# Antibody Fv variants against a YibL family ribosome-associated protein

Target, a YibL family ribosome-associated protein from Enterobacterales: MKEKAEIKRLSDKLDALRRKEAGLLLQEIDSVTTHALDENRAEQEKLSAEIERLRAVQASHFSTKAQQLLKMPFSREITKKEQADMGSLKKAVRGIEVVHPMTALGREMGLKVVTGYAKKEF

Starting Fv, with VH and VL each numbered sequentially: VH: EVQLLESGGGLVQPGGSLRLSCAASGFTFSDITMSWVRQAPGKGLEWVSSIISGDDKTYYADSVKGRFTISRDNSKNTLYLQMNSLRAEDTAVYYCARLTVGINSDPSASAVWGQGTTVTVSS VL: QAVLTQPASLSASPGASASLTCTLRSGLNVVFSPIYWYQQKPGSPPQYLLRYITDSMKQQGSGVPSRFSGSKDASANAGILLISGLQSEDEADYYCMILDPGRAVFGGGTKLTVL

This is the structural model for those sequences.
């Protein structure tokens, strides 16, 4: 629970740094903007590493099946519309092996995303 | 009208050297980040080097680092690329360019490319 | 894995639309990355077309027709160049580019054929 809240706090901070980076990249590229971008990226790297550490701690509390789910090749967040109408989610993910919040595994993980993989590689 | 004109290309043996020049007309380099981009025959664009306005810090692609040197002479409004220890894979058309324009630039300012100068590295 | 991946070729009919993709490698996120697009016709140097971050943070190059536009597909981690109302003169090579502060990275390019 503490790891989940701290991961969110750091992720919000990381997103703010990414928006600032985009703004800097729109400026004329000069010595000032390149220095600011280097500092921004260094801070992003620090935050990304800490988030990754906290996710590893969080994952150590999961069952073996839940740990395997964390290694799936894709995931996306469930929209508020999908949360209100899980039938739309089921239709959208048809033909893919997935875990979602209404499964026992999704509830164990506190999952707010659809996580899965295609049964057949393309 | 804004124009960039490269020169100094030619045929050179492996291990040789060439110096490319890029002359600007219609605008001034002095506070503009400038780049060299090359294109091998039948291939895509490859960024080679940039020189940053303000402090003239230089950046190089890994494929040319240690062999190529970008520089400029603002009094002559000219960008240079010194190419040493040339290899067959350096064979390309070399463009000088202003790749991007900042959001606060003159609305008429645009990214601009020269016509290119051809470098052939062959025995 | 290449930093930017573009399909090698694409064909479309006059008057139709073409969507040219530029996919960032895993580890990079397209959402706030400015994507720059360049056009190169045979025998000519490249020309800047546009850059795109979001609909509110974009820039059309000087003299570039409005039928050229940018977008993104976040689920595919890709930038998109849309060319609508295709004309024969749109037949060209198209490159995407991103900045890495003082460095630039180009995609491999897409040859667009208008048939």

All structures and effects on binding described here are computed predictions, not measurements.

## VH S53->K

This mutant is predicted to bind about as well as its parent, the starting Fv. VH K53 keeps the backbone hydrogen bond to target S31 and adds contact with target D30. A bond between backbones needs no particular side chain, which may explain the tolerance. The parent stays as it is.

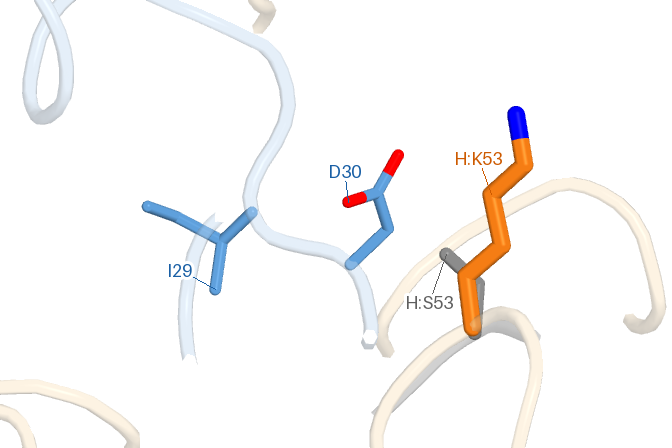
VH S53->K near target I29 and D30, with the old side chain gray, the new one orange and target residues blue. In every panel, a dashed line is a polar contact in that particular model; the description keeps to bonds found in a majority of the models.

## VH T100->Y, VL D100->Y and VL P101->G

Together these changes are expected to reduce affinity sharply. In the parent, VL D100 forms a salt bridge with target R41, VL P101 rests on target L37, and VH T100 grazes target E28 and I29. The mutant cannot be placed reliably on the target. Lost charge pairing and a looser loop are plausible causes, but no single change can be blamed, and none is kept.

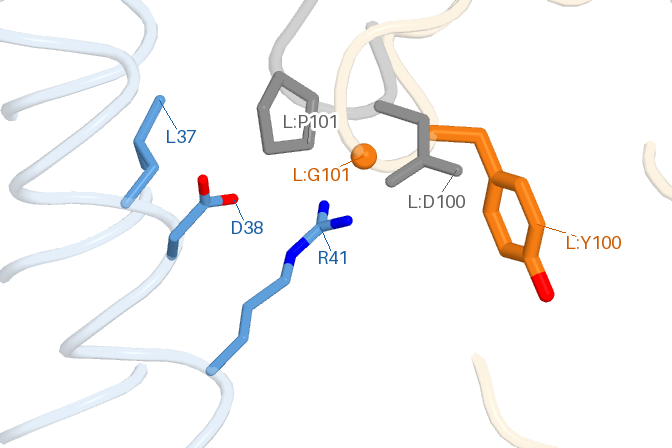
VL P101->G and D100->Y, overlaid on the parent's pose near target L37, D38 and R41.

## VL P101->K

Lysine here is predicted to diminish binding. The proline lies against target L37, whereas the mutant has no trustworthy bound pose. The ring probably both shapes CDR-L3 and offers leucine a nonpolar surface, jobs a flexible, charged side chain would do poorly. Proline stays.

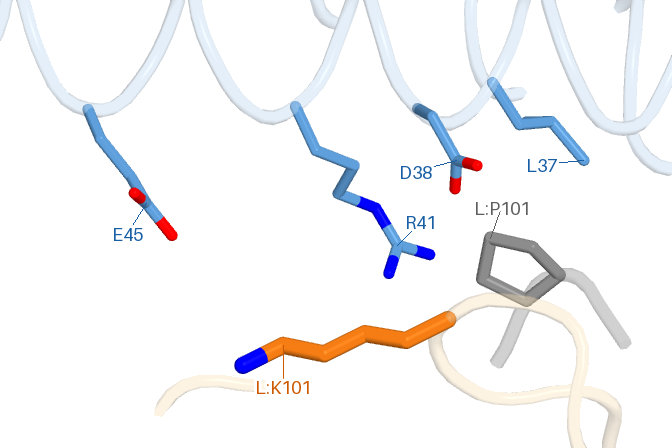
VL P101->K with target L37, D38, R41 and E45.

## VH I52->F and VL P101->Y

This pair is expected to make a much weaker binder. The parent's VH I52 touches target D30, S31 and T34, and its VL P101 meets target L37. Either aromatic ring might crowd its site, but the mutant's placement is too uncertain to tell. Both changes are dropped.

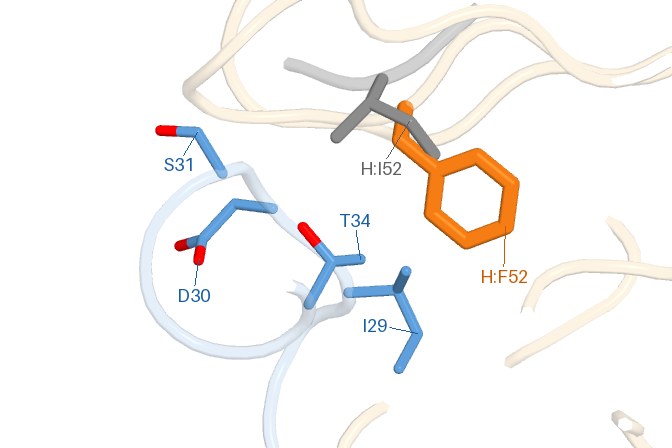
VH I52->F, overlaid on the parent's pose near target I29, D30, S31 and T34.

## VH I52->L and VL F32->L

Predicted affinity is essentially unchanged. VH L52 holds target D30 and T34 but lets go of S31, while VL L32 holds target R18 and R19 but lets go of A22. VL L99 also loses target L25. The leucines seem to preserve enough nonpolar surface to serve, and the parent is retained.

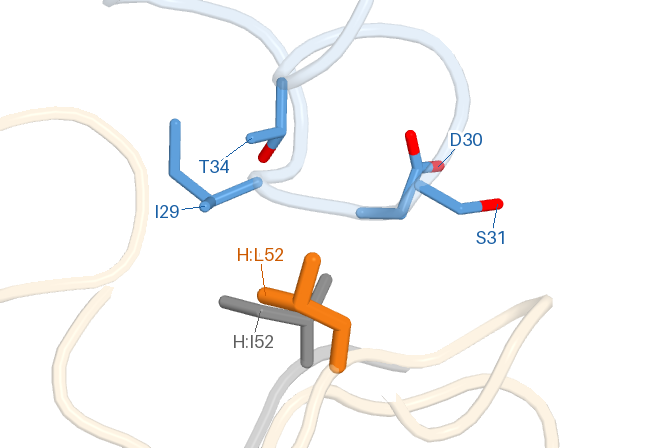
VH I52->L beside target I29, D30, S31 and T34.

## VL G102->I

This change is predicted to boost binding. Glycine in CDR-L3 only brushes target T34, whereas isoleucine settles against both T34 and L37, probably covering helix surface that glycine leaves bare. Target D38 also gains a salt bridge from VH K57 and a hydrogen bond from VH Y59, although VL R51 leaves target L26. The mutant becomes the parent.

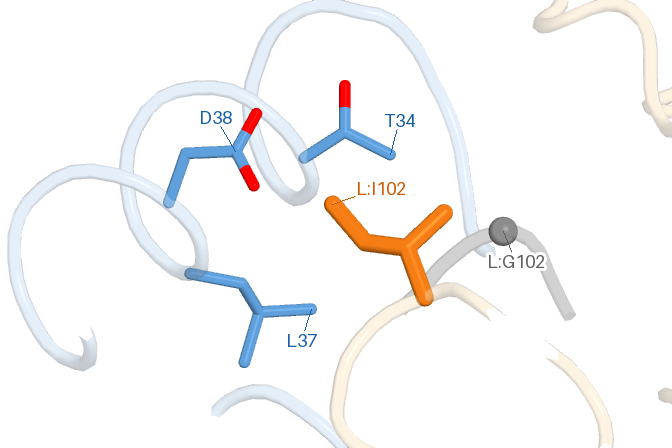
VL G102->I with target T34, L37 and D38.

## VH S53->I

A large reduction in affinity is expected. The parent's serine in CDR-H2 bonds backbone to backbone with target S31, and the mutant yields no dependable pose. Since lysine is tolerated here in the starting Fv, size alone is an unlikely cause. Isoleucine branches right beside the backbone and may obstruct that close approach. Serine stays.

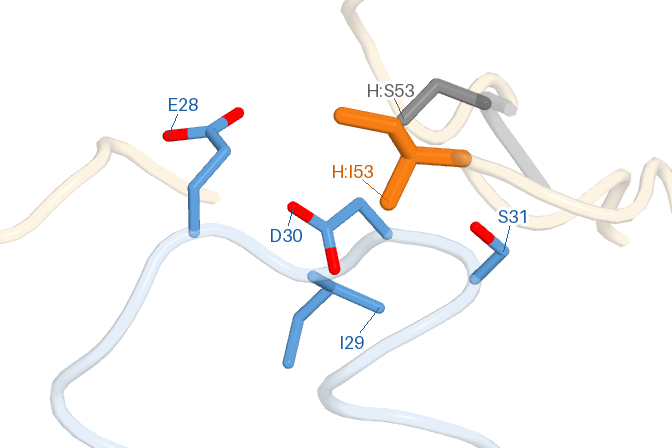
VH S53->I, overlaid on the parent's pose near target E28, I29, D30 and S31.

## VH G102->K and VL P34->W

The mutant is expected to be a weaker binder. VL W34 keeps proline's contact with target L25, reaches A22 and L26, and hydrogen-bonds to the A22 backbone. VL F32 and R51 gain contacts too. However, VH K102 merely leans on target E28, which loses its hydrogen bonds from the glycine backbone and VH S105. The VH Y59 bond to target D38 and the VL I53 contact with target L26 also disappear. The polar losses may outweigh the added packing, though the changes cannot be judged separately. Neither is kept.

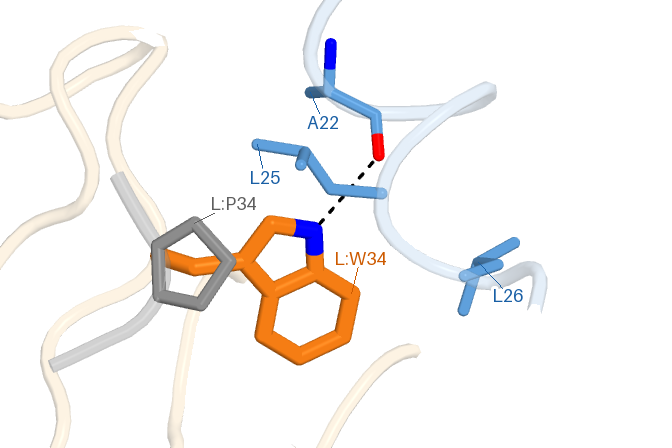
VL P34->W beside target A22, L25 and L26.

## VH T100->W, VL L99->I and VL I102->T

These changes are predicted to diminish binding greatly. In the parent, VL L99 covers target L25 and I29, VL I102 covers target T34 and L37, and VH T100 skims target I29. Without a credible pose for the mutant, crowding by tryptophan and poorer nonpolar packing by CDR-L3 both remain possible. The parent stands.

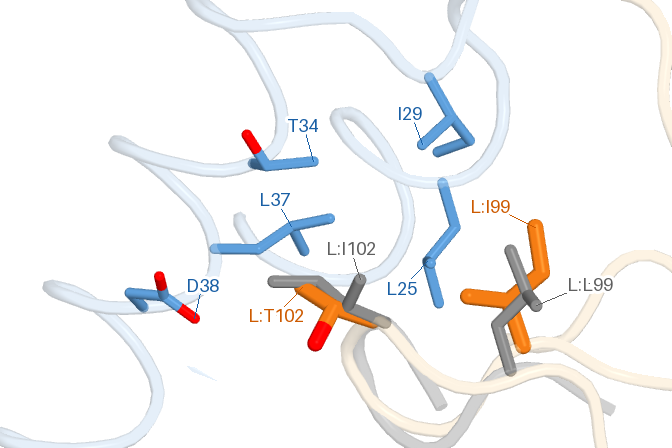
VL I102->T and L99->I with target L25, I29, T34, L37 and D38.

## VH D55->T and VH T100->V

This combination is expected to reduce affinity. Each new residue behaves like the old one, with VH T55 against target S31 and VH V100 just reaching target I29. Target T34 trades VH I52 for VH Y59, and VH S53 gains a hydrogen bond to the target I29 backbone. These contacts do not explain the decline, and the pair is set aside.

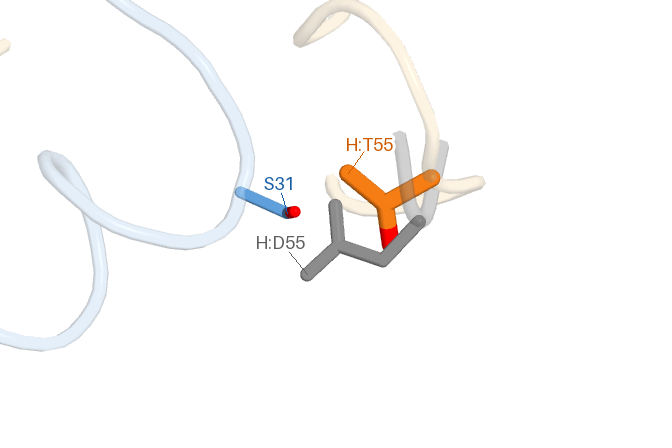
VH D55->T next to target S31.

## VH T33->A, VL S26->A and VL I102->R

A stronger binder is expected from this set. VL R102 gives up isoleucine's contact with target L37, but lies along target I29 and hydrogen-bonds to target T33 and T34. VH A33 still touches target I29 but loses the bond to its backbone, which VH S53 now supplies. VL position 26 has no consistent contact either way.

Elsewhere, VH I52 shifts from target D30 to I29 and VL P34 gains target L26, while VH Y59 loses its bond to target D38 and VL L99 leaves target L25. Arginine's long stem and polar tip plausibly suit this mixed surface, but its share is not isolated. All three changes pass into the new parent.

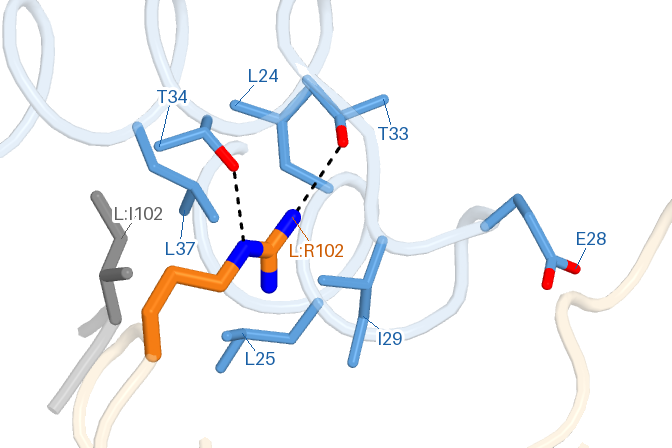
VL I102->R among target residues including I29, T33, T34 and L37.

## VH T100->D

Aspartate is predicted to diminish binding severely. The threonine in CDR-H3 makes only glancing contact with target I29, yet the mutant has no reliable pose. A negative charge near target E28 may be repelled or costly to bury. Mutants carrying tyrosine, tryptophan or valine here also fare worse, albeit with other changes, so threonine may additionally support the loop's shape. It stays.

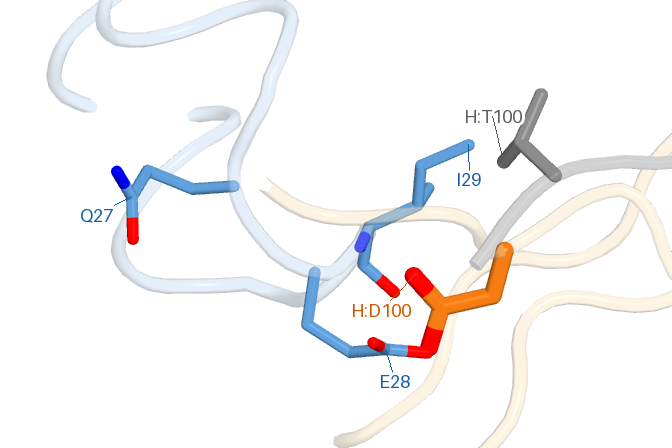
VH T100->D, overlaid on the parent's pose near target Q27, E28 and I29.

## VH A33->V

This mutant is expected to be a far weaker binder. Alanine in CDR-H1 sits against target I29, and valine leaves the complex without a convincing arrangement. The similarly sized threonine fits in earlier parents, where it hydrogen-bonds to the target I29 backbone. Valine may therefore bring the bulk without the compensating bond. Alanine is retained.

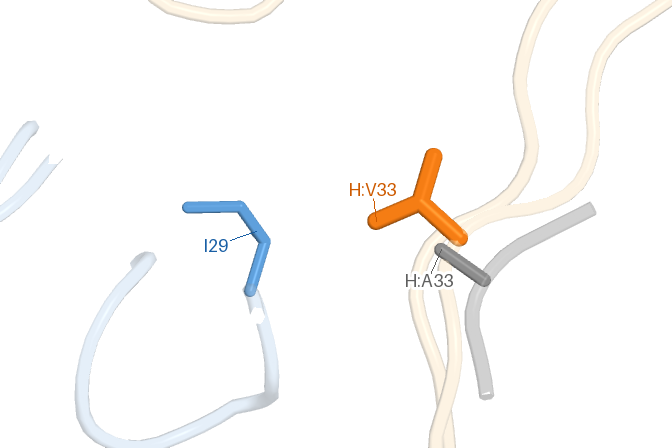
VH A33->V beside target I29.

## VH D55->S and VL I53->Y

The pair is expected to enhance affinity. In CDR-L2, VL Y53 spans target A22 and L26, where the parent's isoleucine meets only L26, and VL P34 also gains target A22. VH S55 gives up contact with target S31. The VH S53 bond to target I29 and the VH K57 salt bridge to target D38 are lost as well. Broader coverage of the nonpolar helix face may outweigh these losses, though either change could contribute. Both are kept.

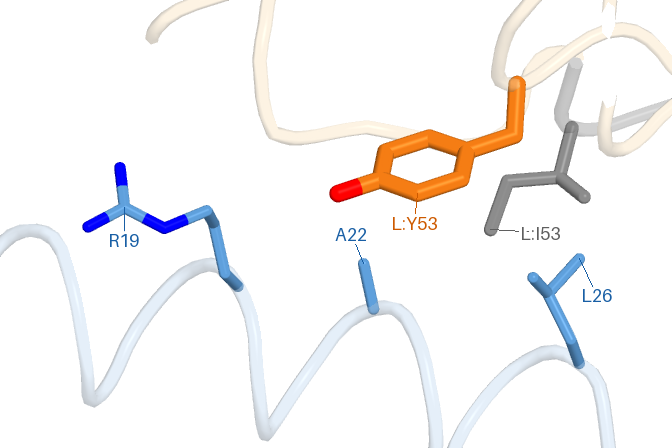
VL I53->Y with target R19, A22 and L26.

## The resulting Fv and what the target favors

The last mutant is the best overall: VH: EVQLLESGGGLVQPGGSLRLSCAASGFTFSDIAMSWVRQAPGKGLEWVSSIISGSDKTYYADSVKGRFTISRDNSKNTLYLQMNSLRAEDTAVYYCARLTVGINSDPSASAVWGQGTTVTVSS VL: QAVLTQPASLSASPGASASLTCTLRAGLNVVFSPIYWYQQKPGSPPQYLLRYYTDSMKQQGSGVPSRFSGSKDASANAGILLISGLQSEDEADYYCMILDPRRAVFGGGTKLTVL

It differs from the start by VH T33->A and D55->S, and VL S26->A, I53->Y and G102->R. It is expected to be a much stronger binder than the starting Fv, with moderate confidence in the modelled interface.

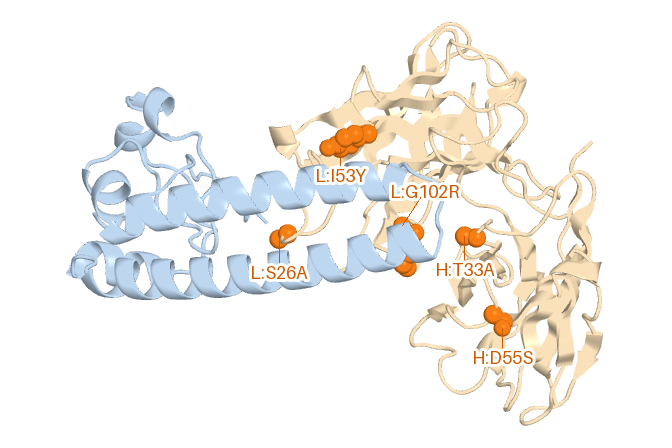
The final complex, with the target pale blue, the Fv pale orange and side chains that differ from the start as orange spheres.

The predictions favor polar anchors combined with nonpolar cover. Target E28 takes a salt bridge from VH R98 and hydrogen bonds from VH S105 and the VH G102 backbone. VH I103 bonds backbone to backbone with target L26, and VL D100 pairs with target R41. The target's A22, L25 and L26 patch suits hydrophobic or aromatic partners such as VL P34, Y53, M57 and L99, while VL position 32 appears to accept phenylalanine or leucine against target R18 and R19.

Around target I29, T34 and L37, the models favor an aliphatic VH position 52, proline at VL position 101, and a substantial side chain at VL position 102. Isoleucine there helps on its own. Arginine appears in the best design, where it packs against target I29 and T34 without its earlier hydrogen bonds. VH position 33 suits alanine or a hydrogen-bonding threonine.

The predictions argue against valine at VH position 33, isoleucine at VH position 53, aspartate at VH position 100 and replacing VL P101. More tentatively, they disfavor other substitutes for VH T100 and trading the hydrogen bonds to target E28 for extra packing.